User: A leucine on a helix of the colicin immunity protein from Deinococcus sits among hydrophobic side chains from a designed nanobody. These are the starting sequences.

Target: MDDSLNRDQLIALVRQLLQADVHDEDERGQILDTLQEQLLDPQLSDYIFWPDREMTAENIVDRARAYMPISLNWLPEQ

Nanobody: QVQLVESGGGSAQPGGSLRLSCAVSGSTDNIFSAGWFRQAPGKQRELVARIYSINGRINYADSVKGRFTISRDNGWNTVYLQSNSLKPEDSAVYYCNVKTFNNEEYTLDNYWGQGTQVTVSS

How do they meet?

Reply: That leucine is the target's L13, touched by the binder's F32 in CDR1 and F101 and L108 in CDR3. CDR2 faces a more polar, acidic surface. Every structure and outcome here is computed, and none is measured in an assay. Numbering is sequential, without an antibody scheme, and each variant is compared with the reference, the best design so far.

User: The binder's N55, in CDR2, only grazes the target's Q30 and T34. With N55Y, does the binder hold on any differently?

Reply: Yes, it is predicted to hold on better, and this variant becomes the reference. Y55 packs against the target's D3, T34 and E37 and hydrogen-bonds to Q38. Its longer reach probably outweighs the loss of a salt bridge between the binder's R57 and the target's D33.

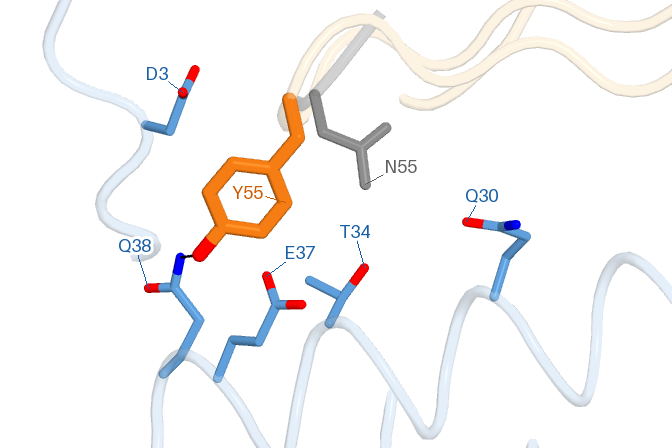
N55Y near the target's D3, T34, E37 and Q38, with the old side chain gray, the new one orange and target residues blue. Throughout, dashed lines are the polar contacts of just the one model drawn; the text goes by what most predictions agree on, which may be fewer bonds.

User: F32 rests against the target's L13 and I31. Tell me whether F32Y leaves binding better or worse.

Reply: Worse, by prediction. Y32 keeps L13 but loses I31, and the binder's Y55 slips off T34. The added hydroxyl may fit poorly against these nonpolar side chains.

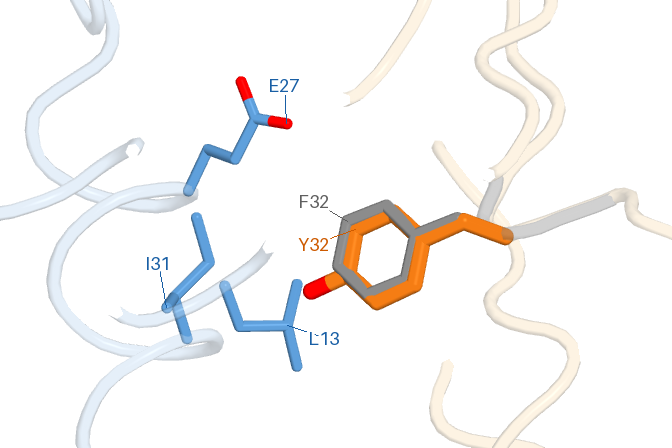
F32Y beside the target's L13, E27 and I31.

User: R50, in CDR2, forms a salt bridge with the target's D24. How would you characterise the impact of R50Q on the bound state?

Reply: The modelled bound state is destabilised. Q50 hydrogen-bonds to the target's E27 instead, while the binder's R57 and N59 lose their hydrogen bonds to Q30 and D26. A neutral amide seems a poor substitute for positive charge among these acidic residues.

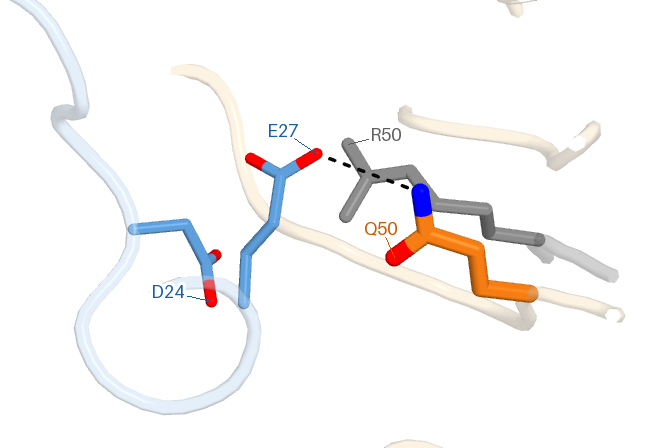
R50Q with the target's D24 and E27.

User: F101 lies against the target's Q9, A12 and L13. Does F101T change the binder's hold?

Reply: Yes, its predicted hold is far weaker. T101 still touches Q9 and A12 but misses L13, and the binder's Y106 loses a backbone hydrogen bond to R15. Contacts gained elsewhere apparently cannot replace the ring's broad nonpolar surface.

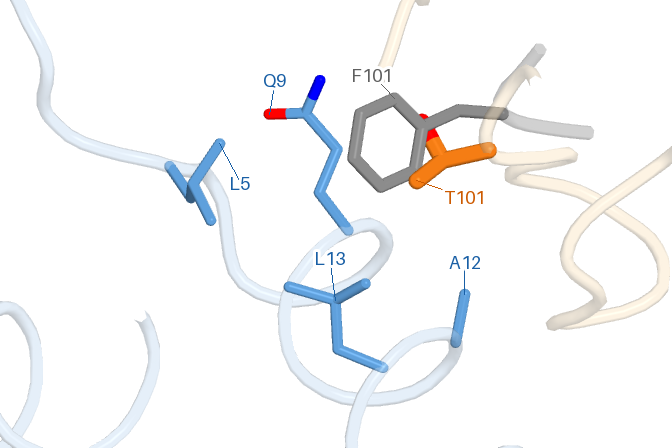
F101T facing the target's Q9, A12 and L13.

User: Back at F32, with its contacts to the target's L13 and I31, is F32N better or worse than the reference?

Reply: Far worse, as computed. N32 hardly reaches L13, and the binder's R50 loses its salt bridge to D24. Together with F32Y, this suggests the spot needs a side chain that is both large and nonpolar.

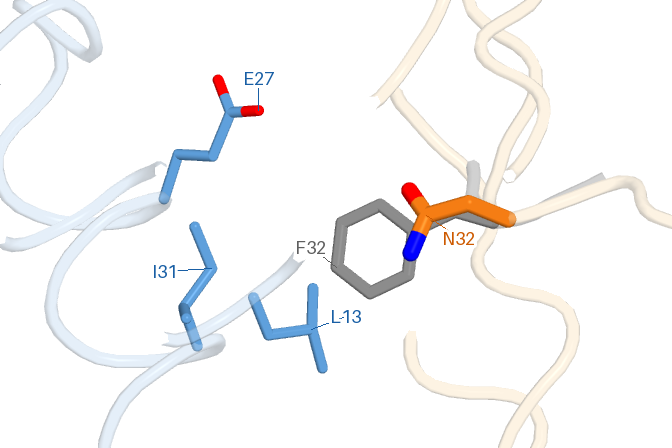
F32N near the target's L13, E27 and I31.

User: What does F101N do to the bound state, replacing the ring on the target's Q9, A12 and L13?

Reply: It is predicted to destabilise it greatly. No reliable binding arrangement emerges, so new contacts cannot be described. A small polar amide probably cannot cover the patch as phenylalanine does.

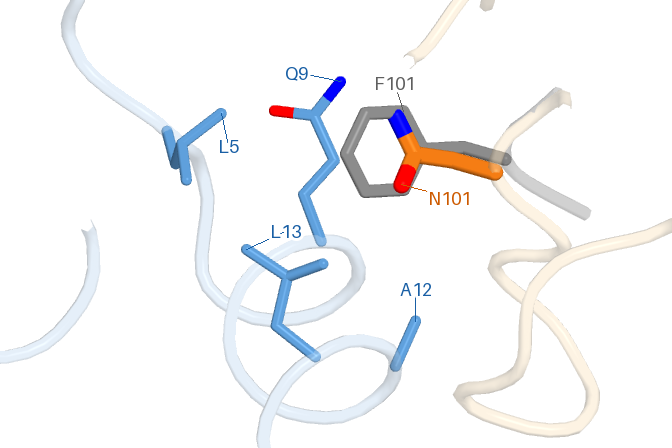
F101N, overlaid on the earlier design's pose, by the target's Q9, A12 and L13.

User: Y55 touches the target's D3, T34 and E37 and hydrogen-bonds to Q38. If we swap in Y55F, is the hold any different?

Reply: Yes, the model has it losing some hold. F55 keeps D3 and E37, but the Q38 bond and T34 contact go, as does the binder's R57 bond to Q30. Since the mutation removes only the hydroxyl, that group probably helps seat the ring.

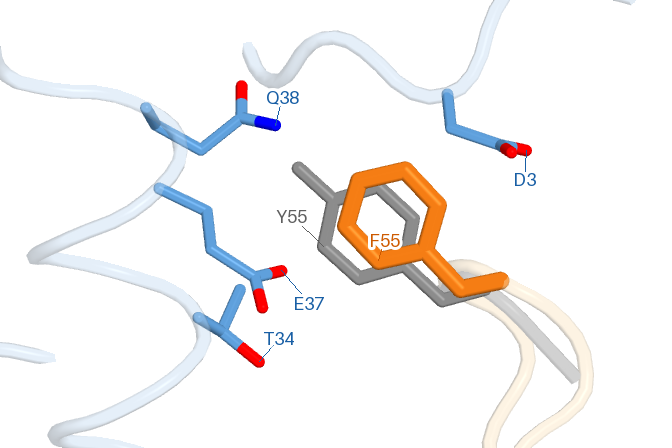
Y55F with the target's D3, T34, E37 and Q38.

User: N59, in CDR2, packs against the target's D26 and hydrogen-bonds to it. Does N59S leave binding better or worse?

Reply: Better, in the prediction, so the reference now carries N55Y and N59S. S59 keeps the hydrogen bond, and the binder's framework residue L47 now touches D26. The shorter side chain may let that surface come closer.

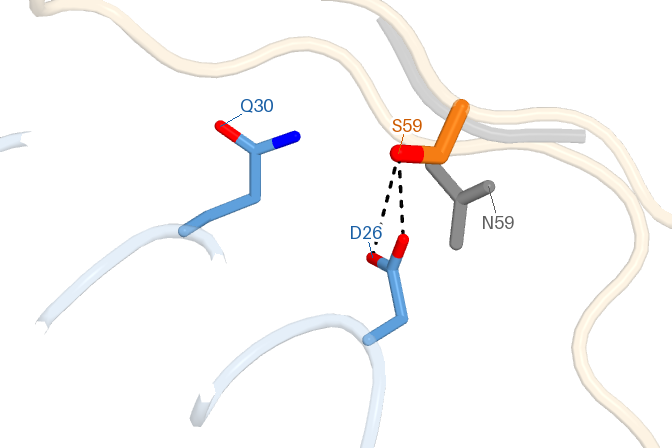
N59S beside the target's D26 and Q30.

User: In this reference, Y55 retains its contacts and adds a backbone hydrogen bond to the target's D3. How does the reversion Y55N affect the bound state?

Reply: The computed bound state is less stable. N55 hydrogen-bonds to the target's Q30 but gives up all the tyrosine's contacts, and the binder's I54 and R57 both lose T34. Asparagine seems too short to span this surface.

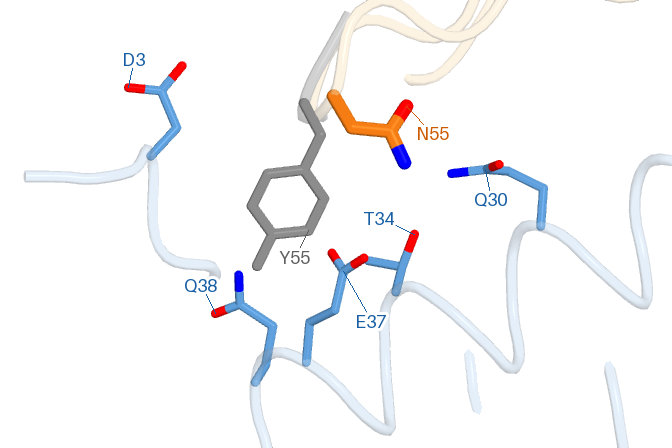
Y55N among the target's D3, Q30, T34, E37 and Q38.

User: With S59 present and Y55 on the target's D3, T34, E37 and Q38, does Y55F alter the hold?

Reply: Yes, it is again expected to loosen. F55 packs only against D3 and E37, with no hydrogen bond to D3 or Q38. The hydroxyl appears useful in both backgrounds.

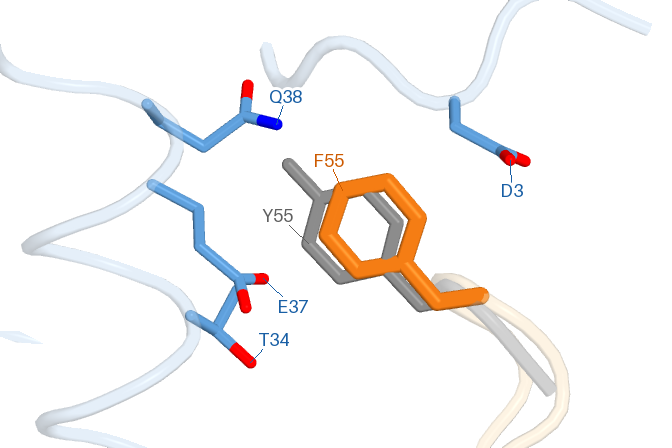
Y55F against the target's D3, T34, E37 and Q38.

User: L108 sits against the target's L13 and Q16. Tell me whether L108F binds better or worse.

Reply: Predicted binding is worse. F108 keeps both contacts and adds A12, while the binder's Y106 gains packing against R15, so the contacts don't explain the decline. The rigid ring may fit less comfortably than leucine.

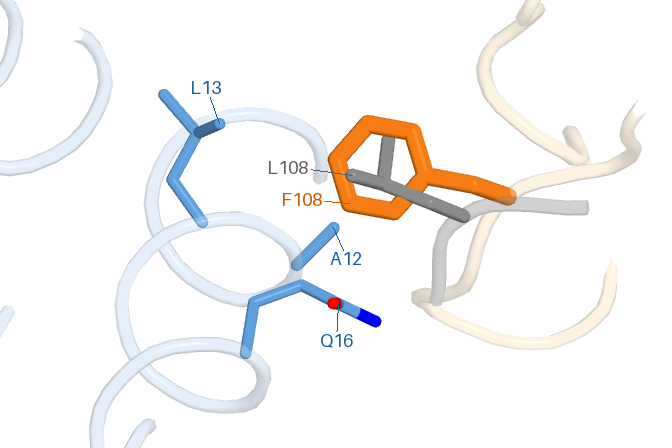
L108F by the target's A12, L13 and Q16.

User: How would you characterise the impact of L108N, at the same contact with the target's L13 and Q16?

Reply: The bound state is predicted to be strongly destabilised, and the model finds no convincing placement for the binder. Asparagine is close to leucine in size, so its polarity is the likely problem beside L13.

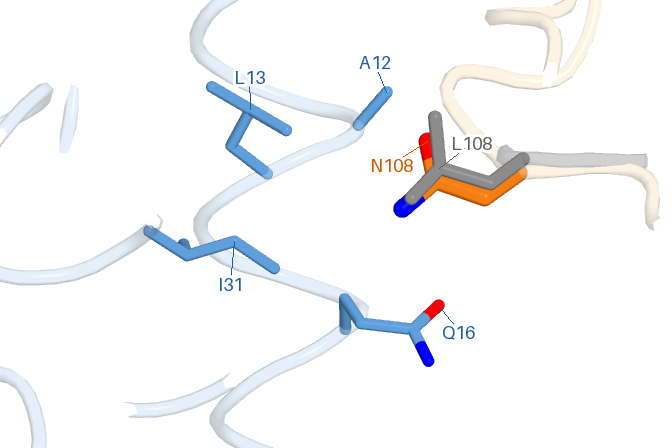
L108N, laid onto the earlier design's pose, near the target's L13, Q16 and I31.

User: If F101K puts lysine where the ring meets the target's Q9, A12 and L13, does the binder hold on differently?

Reply: Yes, its computed hold falls sharply, with no dependable pose. Although the target is acidic overall, this patch probably offers a charged group little compensation for leaving water.

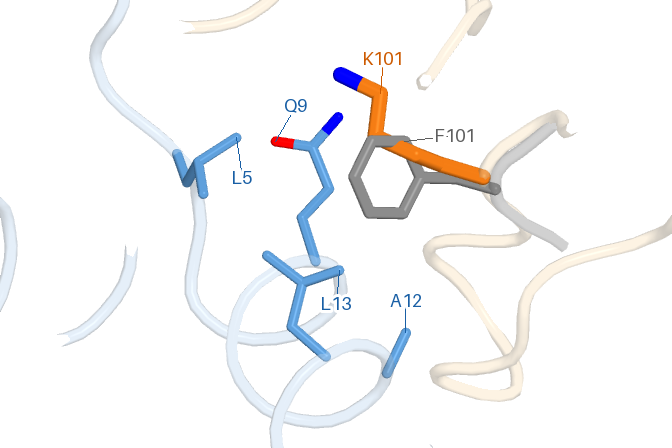
F101K, superposed on the earlier design's pose, with the target's Q9, A12 and L13.

User: Is F101R better or worse than the phenylalanine on the target's Q9, A12 and L13?

Reply: Far worse by prediction, and the binder's position is again uncertain. Arginine is large and has a flat end, which suggests that bulk is insufficient without a nonpolar surface.

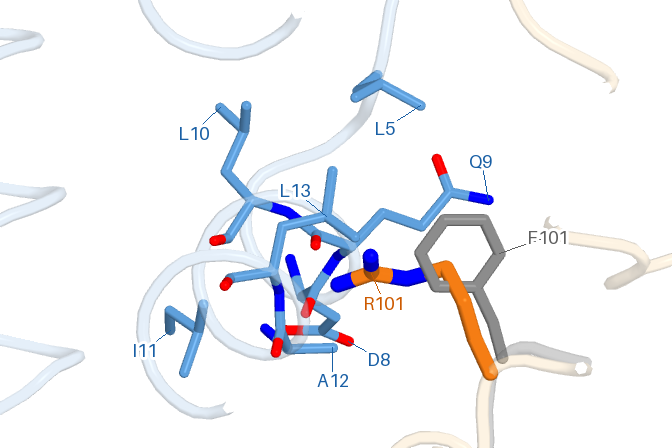
F101R, overlaid on the earlier design's pose, near the target's D8, Q9, A12 and L13.

User: What happens to the bound state with L108S, in place of the leucine touching the target's L13 and Q16?

Reply: It is heavily destabilised in the model, which settles on no trustworthy arrangement. Serine is both small and polar, so it probably leaves L13 poorly covered.

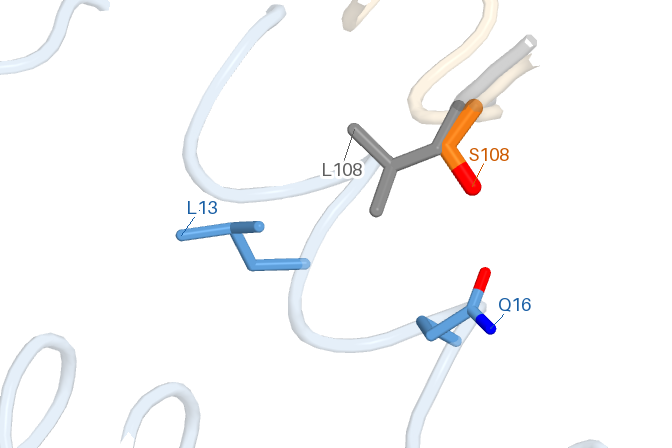
L108S, laid onto the earlier design's pose, beside the target's L13 and Q16.

User: Y106, in CDR3, packs against the target's D8 and I11 and makes a backbone hydrogen bond to R15. Does Y106R change the hold?

Reply: Yes, the binder is predicted to hold on better, and Y106R joins the reference. R106 keeps those contacts and adds a salt bridge to D8, while the binder's N103 also reaches D8. The charge pairing may help, although the target's R7 puts another positive charge nearby.

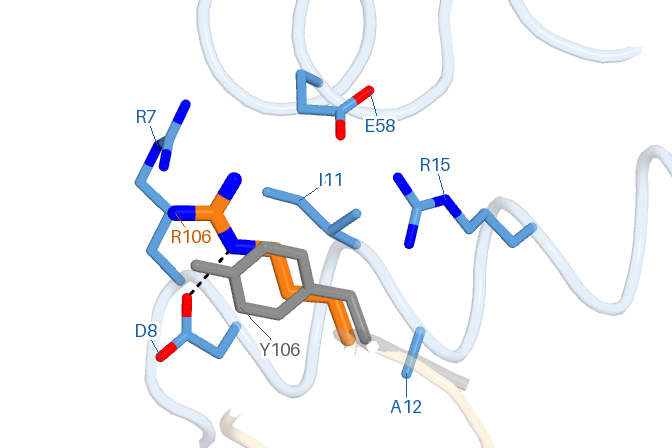
Y106R among the target's R7, D8, I11 and R15.

User: R106 now has that D8 salt bridge, packing on D8 and I11, and the backbone bond to R15. Does R106P leave binding better or worse?

Reply: Neither; predicted binding looks about equal, so R106 stays. P106 keeps the packing and backbone bond, shedding both the salt bridge and the charge near the target's R7. The binder's E105 loses its bond to R15, while S59 gains one to Q30. The salt bridge thus seems dispensable, and the earlier gain may partly reflect removing the tyrosine ring.

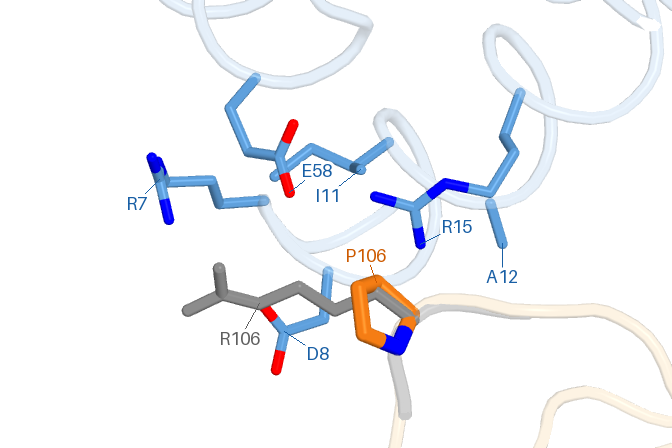
R106P with the target's R7, D8, I11 and R15.

User: Which design comes out best overall?

Reply: The one carrying N55Y, N59S and Y106R. It is predicted to bind far better than the start, with a confidently modelled interface, though whether it really binds is unknown.

Final nanobody: QVQLVESGGGSAQPGGSLRLSCAVSGSTDNIFSAGWFRQAPGKQRELVARIYSIYGRISYADSVKGRFTISRDNGWNTVYLQSNSLKPEDSAVYYCNVKTFNNEERTLDNYWGQGTQVTVSS

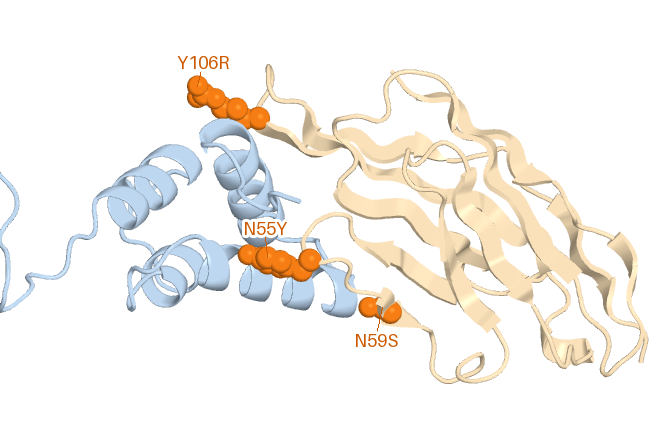
The final complex, with the target pale blue, the binder pale orange and side chains that differ from the start as orange spheres.

User: What does this target want from a binder?

Reply: The predictions favor nonpolar cover around the target's L13, supplied by the binder's F32, F101 and L108. Small polar replacements at any of these, or positive charge at 101, bring the largest predicted losses. Even tyrosine at 32 or phenylalanine at 108 falls short.

On the polar side, they favor arginine at binder position 50, facing the target's D24 and D26, and serine at 59, bonding to D26. Position 55 does best with tyrosine, whose ring spans D3, T34 and E37 and whose hydroxyl reaches Q38. The binder's K99 pairs with E27, though no variant tests it. At 106, arginine or proline can pack against D8 and I11 and keep the backbone bond to R15.

The predictions argue against removing the charge at 50 or the hydroxyl at 55, and above all against making the contacts around L13 polar.